Client: The target is the YgiT-type zinc finger domain protein from the Terrabacteria group: MFRCQKCKKWLKNITTETDVVYDGTIYHATNVPAKICPECGKITIYEIIQERIVQYATQRNVKNIDYAECENEEASASQLIL

The starting nanobody, numbered sequentially, is: QVQLVESGGGLVQPGGSLRLSCAASGFSIRMATVGWYRQAPGKQRELVARFHQLLPPTYADSVKGRFTISGDNAKNTVYLQMNSLKPEDTAVYYCNAEKHNPFSDDDSYNYWGQGTQVTVSS

Modelled complex:
């Protein structure tokens, strides 16, 4: 758990929506895990999440995804392979 | 193009009420921190209230219990309900939006409206 660099407050975990631009295409994701500063409202999404948004959207050939649902689908598929 | 347009100002008697609107275009208020500021003649601009959809609102001590900030995502508009108005609330009220890129620490943008006059006659 990290602190806001500006406000020094502990960041809170949230879900949010965001757009990601990749190779000229705009992808939209909902239920994305993020951090928010409770003082200034700055939202931070880790780079790995950004990469997964693009991966999930391109794998499904769509421009709009529910990130949490994609995570659940991937986890279920991995358990079947084990 | 980002634009903030304030409205709802006017002349009101002490104890009266007004509702200010800040209509945003060119970005979604869901992704921003929106604040109301005010500036009386000869004074510095001061924060009145701050809104973020994912946080409790904040207020200046001088307006707590009298003013309420809220947002309407469908209209992309932030409101300031001002009750129990006092002559010292007389000022130009400005809307501010701060937006930053959640994937970059360095990208932060501030936008200001042109302001709306609130006059509380004593």
């Amino acid at each position: 758990m990290f602190r806001c660099q500006k406000c020094k407050k502990w960041l809170k975990n949230i879900t949010t929506e965001t757009d990601v631009v990749y190779d000229g295409t705009i992808y939209h994701a909902t239920n994305v895990p993020a951090k928010i500063c409770p003082e200034c409202g700055k939202i931070t999404i880790y780079e790995i999440i950004q990469e997964r948004i693009v991966q999930y959207a391109t794998q499904r050939n769509v421009k709009n995804i529910d990130y949490a649902e994609c995570e659940n689908e991937e986890a279920s598929a991995s358990q079947l392979i084990l | 193009q980002v634009q903030l347009v304030e409205s709802g100002g006017g002349l009101v008697q002490p104890g009266g009420s007004l509702r200010l609107s800040c209509a945003a275009s060119g970005f979604s208020i869901r992704m921003a921190t929106v604040g109301w500021y005010r500036q009386a003649p000869g004074k510095q601009r001061e924060l009145v209230a701050r809104f973020h959809q994912l946080l409790p609102p904040t207020y200046a001590d001088s307006v707590k219990g009298r003013f309420t900030i809220s947002g309407d995502n469908a209209k992309n508009t932030v409101y300031l309900q001002m009750n129990s108005l006092k002559p010292e609330d007389t000022a130009v009220y400005y809307c501010n939006a701060e937006k930053h890129n959640p994937f970059s620490d360095d990208d932060s943008y501030n936008y200001w409206g042109q302001g709306t006059q609130v006059t509380v006659s004593s």

Consultant: Every structure and binding effect here is computed rather than measured.

Client: The first step changes the binder's Ala32 to Val in CDR1, Leu55 to Ile in CDR2 and Pro102 to Tyr in CDR3. What do the original residues touch?

Consultant: No contacts can be assigned, since the starting design has no reliable pose. The substitutions are expected to hurt, and the variant's placement is also uncertain.

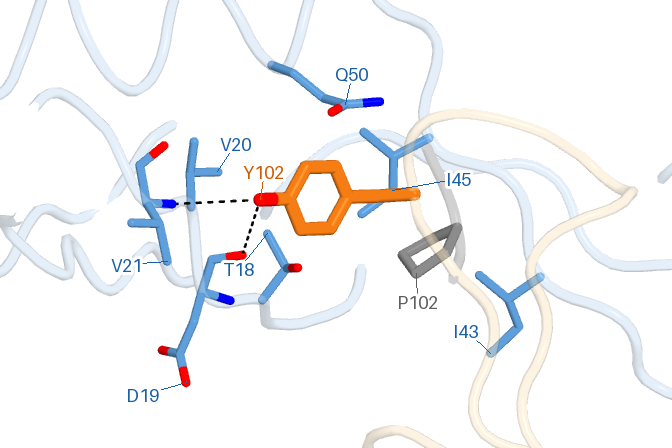
Pro102 to Tyr with target Val20, Ile43 and Ile45, showing the old side chain in gray, the new in orange and the target in blue. These views use one predicted model apiece and draw its polar contacts as dashes; only those that persist from model to model count as bonds in the text.

Client: From the same start, what about Arg30 to Glu and Met31 to Tyr in CDR1, with Leu55 to Trp?

Consultant: Predicted binding is weaker. This reverses a charge and adds two aromatic rings, but no dependable pose explains the loss.

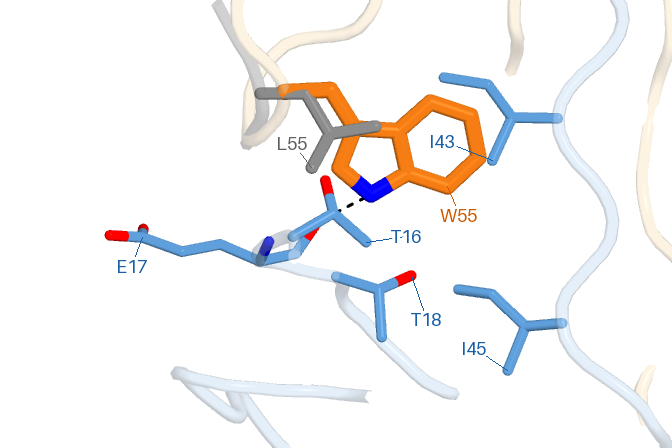
Leu55 to Trp with target Thr16, Thr18 and Ile43, the old binder overlaid on the new pose.

Client: And Leu55 to Met, with Phe103 to Tyr and Asp105 to Gln in CDR3?

Consultant: The calculation disfavors them. The binder still finds no definite position, so the cause is unclear.

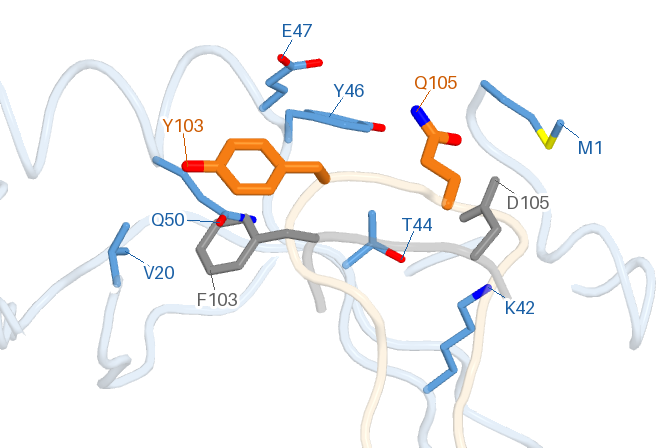
Phe103 to Tyr and Asp105 to Gln with target Val20, Lys42 and Gln50.

Client: Suppose we take Arg30 to Lys, with Arg50 to Ser and Leu55 to Arg in CDR2?

Consultant: The modelled interaction gets weaker, with no trustworthy contacts to interpret.

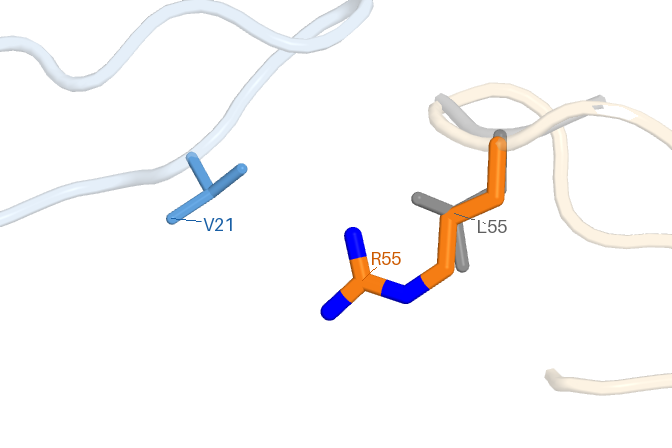
Leu55 to Arg with target Val21, the old binder overlaid on the new pose.

Client: How about Arg30 to His, Met31 to Asn and Leu55 to Phe?

Consultant: That is computed to be unfavorable, and the pose remains unresolved. Every step so far alters Leu55, but always alongside other residues, so it cannot take the blame alone.

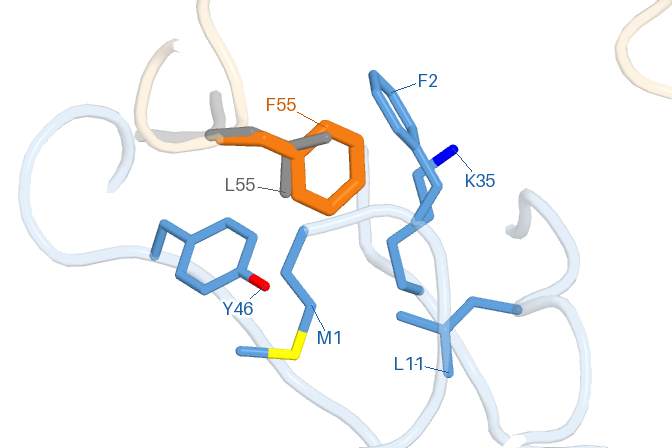
Leu55 to Phe with target Phe2, Leu11 and Tyr46, the old binder overlaid on the new pose.

Client: What of Arg30 to Lys, His52 to Asn in CDR2, and Phe103 to Tyr?

Consultant: These are expected to hurt even with Leu55 intact. Again, no reliable structure shows why.

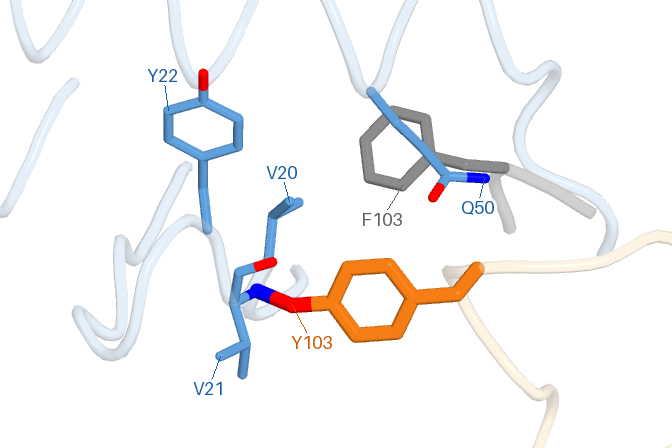
Phe103 to Tyr with target Val20, Tyr22 and Gln50, the old binder overlaid on the new pose.

Client: Next is Leu54 to Phe in CDR2, with Phe103 to Val and Asp105 to Ser.

Consultant: Predicted binding is about the same, and the placement is still uncertain. The starting design remains the parent sequence.

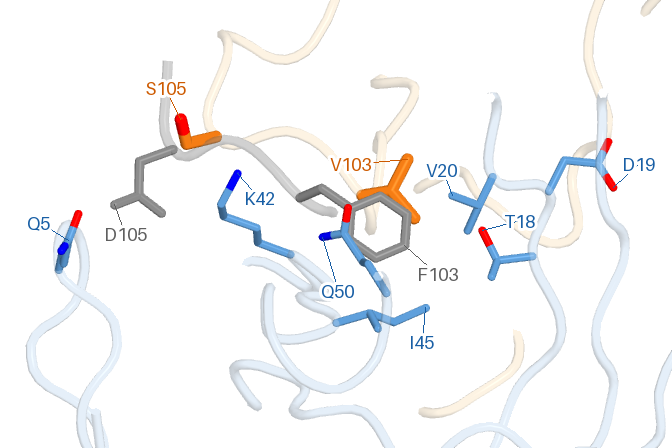
Phe103 to Val and Asp105 to Ser with target Val20, Lys42 and Ile45.

Client: And Met31 to Phe, Leu54 to Tyr and, in CDR3, Asn101 to Asp?

Consultant: The old residues have no assignable partners. With these substitutions predicted binding is far stronger, a well-defined pose appears, and this becomes the parent sequence. Phe31 rests against target Thr16, Thr18 and Ile43. Tyr54 lies on target Ile14, Thr16 and Ile43 and hydrogen bonds to Thr16, while Asp101 only grazes target Lys42 and Ile43.

The rings probably suit these strands because isoleucines and threonine methyl groups offer a nonpolar surface, while the threonine hydroxyl offers a polar partner. No single substitution can be credited, though.

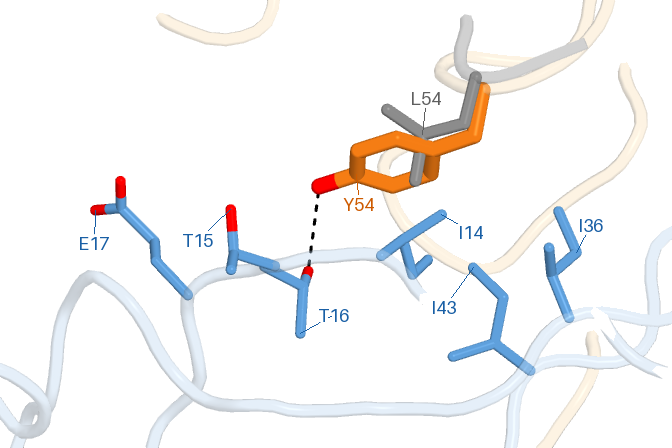
Leu54 to Tyr with target Ile14, Thr16 and Ile43.

Client: Now take Phe31 to Leu, Asp101 to Ser and Ser104 to Gln.

Consultant: Besides the contacts just described, the binder's Ser104 has a backbone hydrogen bond with target Lys42. The modelled interaction gets much weaker, and the defined pose disappears. Leucine may cover the threonines and Ile43 less well than a flat ring, although the CDR3 changes could also contribute.

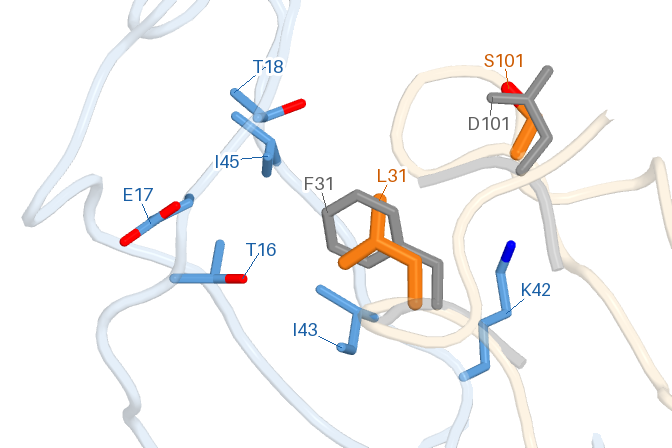
Phe31 to Leu and Asp101 to Ser with target Thr16, Thr18, Lys42 and Ile43.

Client: What about Tyr54 to Met, Leu55 to Trp and Pro102 to Ile?

Consultant: Tyr54 holds the patch around target Thr16, and Leu55 sits against target Ile36 and Pro38. Pro102 contacts target Ile43 and Ile45, with a main-chain hydrogen bond to Ile45. The set is strongly disfavored by the calculation, leaving no dependable pose. Methionine lacks tyrosine's ring and hydroxyl, tryptophan is much bulkier, and losing proline may loosen CDR3. Any of these could matter.

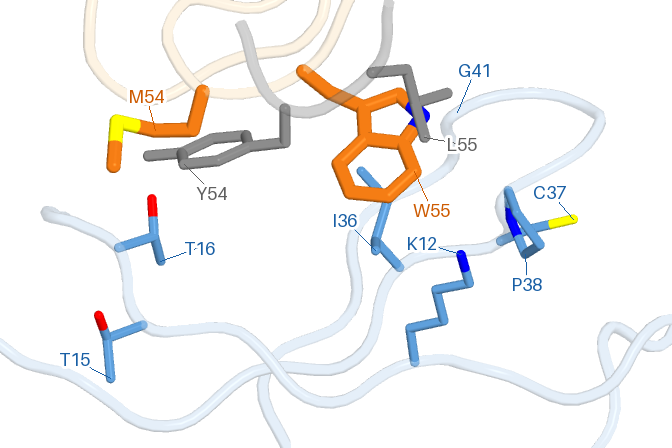
Leu55 to Trp and Tyr54 to Met with target Thr16, Ile36 and Pro38.

Client: And Phe31 to Met, Tyr54 to Leu and Leu55 to Ile?

Consultant: Together the old residues cover target Ile14, Thr16, Thr18, Ile36, Pro38 and Ile43. Replacing them is expected to hurt greatly, and the binder's position becomes uncertain. Asp101 is still present, so it is not enough by itself. The aromatic pair likely matters, though the altered branching at 55 clouds that inference.

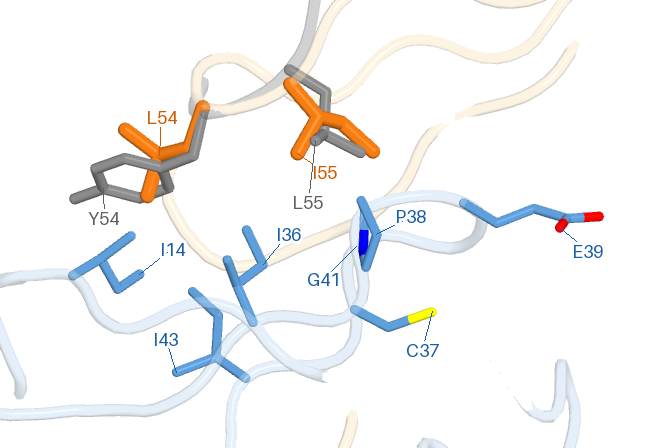
Leu55 to Ile and Tyr54 to Leu with target Ile14, Ile36, Pro38 and Ile43.

Client: How do Arg30 to Lys, Pro102 to Val and Ser104 to Ile fare?

Consultant: Arg30 lies along target Glu17, forming a salt bridge and a hydrogen bond to its backbone. Pro102 and Ser104 have backbone bonds with target Ile45 and Lys42, respectively. Predicted binding is far weaker, with no settled pose. Lysine keeps the charge but may not reproduce arginine's multiple contacts, and the two branched residues may reshape CDR3.

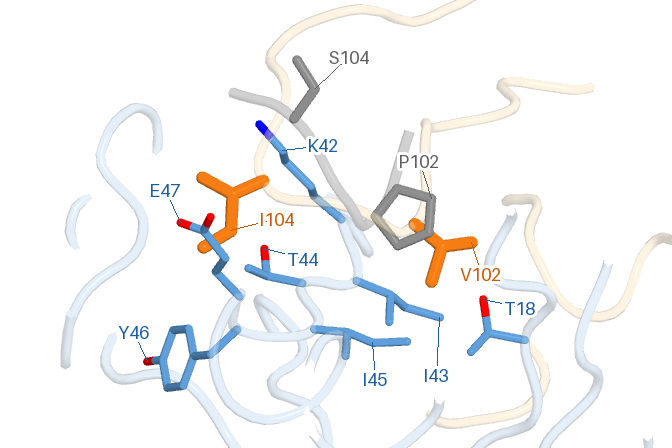
Pro102 to Val and Ser104 to Ile with target Lys42, Ile43 and Ile45.

Client: Then His52 to Arg, Pro102 to Leu and Phe103 to Tyr?

Consultant: His52 nestles against target Gly41 and Ile43, hydrogen bonding to the Gly41 backbone. Pro102 meets target Ile43 and Ile45, and Phe103 contacts target Thr18, Val20, Ile45 and the helix residue Gln50. The combination is computed to be highly unfavorable, and no reliable pose survives. Arginine may be too long for histidine's place, and leucine gives up proline's rigidity, but the three effects cannot be separated.

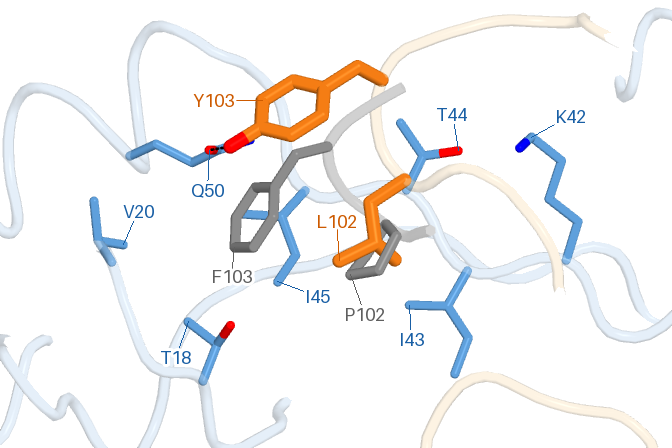
Phe103 to Tyr and Pro102 to Leu with target Thr18, Val20, Ile45 and Gln50.

Client: Within CDR3, what about His100 to Arg, Tyr109 to Glu and Asn110 to Ser?

Consultant: His100 leans on target Lys42, while the other two make no lasting contact. The modelled interaction gets stronger, and this is the new parent sequence. Arg100 lies against target Gly41 and Lys42 and hydrogen bonds to the backbone of Cys40. Its length plausibly lets it reach a carbonyl in that loop. Glu109 and Ser110 make no persistent contact either, but indirect contributions remain possible.

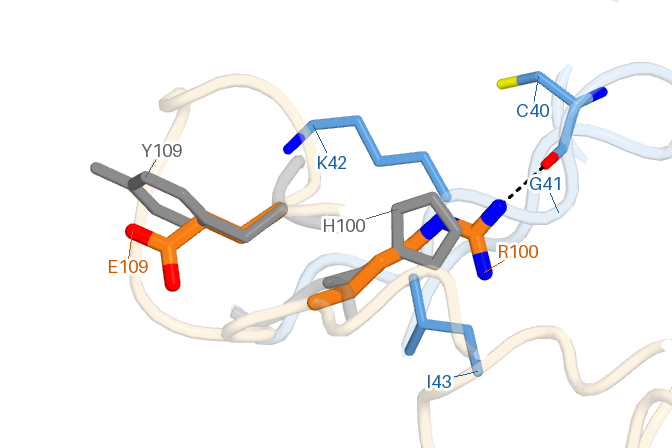
His100 to Arg and Tyr109 to Glu with target Cys40, Gly41 and Lys42.

Client: On that background, consider Phe31 to Leu, Phe103 to Tyr and Asp105 to Glu.

Consultant: Here Phe31 contacts target Thr16 and Ile43, Phe103 covers Thr18, Val20, Ile45 and Gln50, and Asp105 just brushes Lys42. The calculation strongly disfavors the change, and the pose loses definition. Both steps with Leu31 and all four with Tyr103 have weaker predicted binding. Position 31 may need its ring, and the largely nonpolar site around 103 may accommodate a hydroxyl poorly, though neither substitution appears alone.

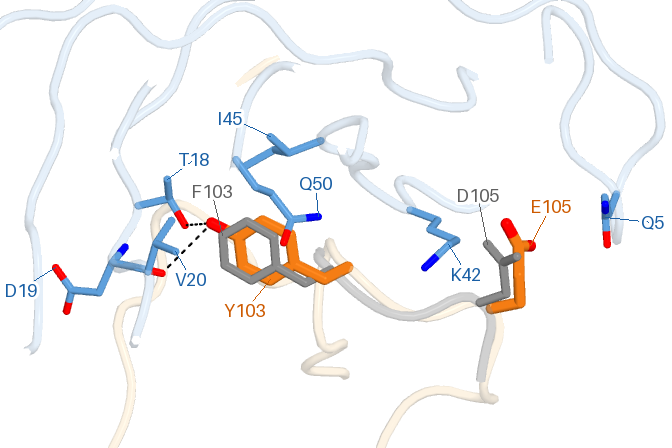
Phe103 to Tyr and Asp105 to Glu with target Val20, Lys42, Ile45 and Gln50.

Client: And Ser28 to Thr in CDR1, Gln53 to Thr in CDR2, and Asp101 to Asn?

Consultant: Ser28 and Gln53 have no steady partners, and Asp101 only skims target Ile43. These substitutions are expected to help, and they are carried forward. Neither threonine gains a lasting contact and Asn101 still just skims Ile43, so the contacts do not explain the gain. Evidently the modelled pose does not need a negative charge at 101.

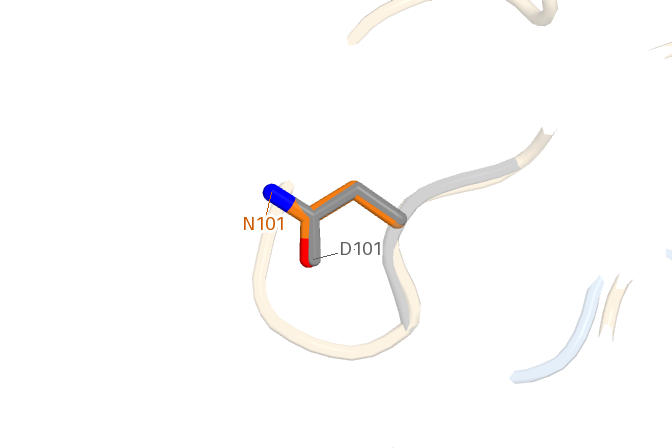
Asp101 to Asn, with no target residue close enough to be drawn.

Client: Which design is best overall?

Consultant: This last one, with a well-defined interface and far stronger predicted binding than the start: QVQLVESGGGLVQPGGSLRLSCAASGFTIRFATVGWYRQAPGKQRELVARFHTYLPPTYADSVKGRFTISGDNAKNTVYLQMNSLKPEDTAVYYCNAEKRNPFSDDDSESYWGQGTQVTVSS

It carries Ser28 to Thr, Met31 to Phe, Gln53 to Thr, Leu54 to Tyr, His100 to Arg, Tyr109 to Glu and Asn110 to Ser.

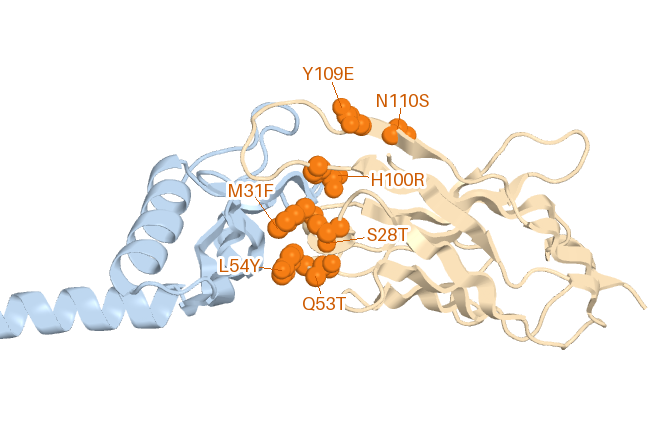
The final complex, with the target pale blue, the binder pale orange and side chains differing from the start as orange spheres.

Client: What does this target want from a binder?

Consultant: The predictions favor nonpolar coverage around target Ile43, which binder positions 31, 52, 54 and 102 all touch. They favor phenylalanine at 31 over Thr16 and Thr18, tyrosine at 54 to cover Ile14 and bond to Thr16, and leucine at 55 against Ile36 and Pro38. In CDR3, they favor proline at 102 beside Ile45 and phenylalanine at 103 over Val20.

For polar contacts, they favor arginine at 30 for target Glu17, histidine at 52 for the Gly41 backbone, and arginine at 100 for the Cys40 backbone.

They disfavor combinations that remove the rings at 31 or 54, add a hydroxyl at 103, or replace Arg30, His52, Leu55 or Pro102, even with similar residues. Because every step changes three residues, each individual preference remains an inference.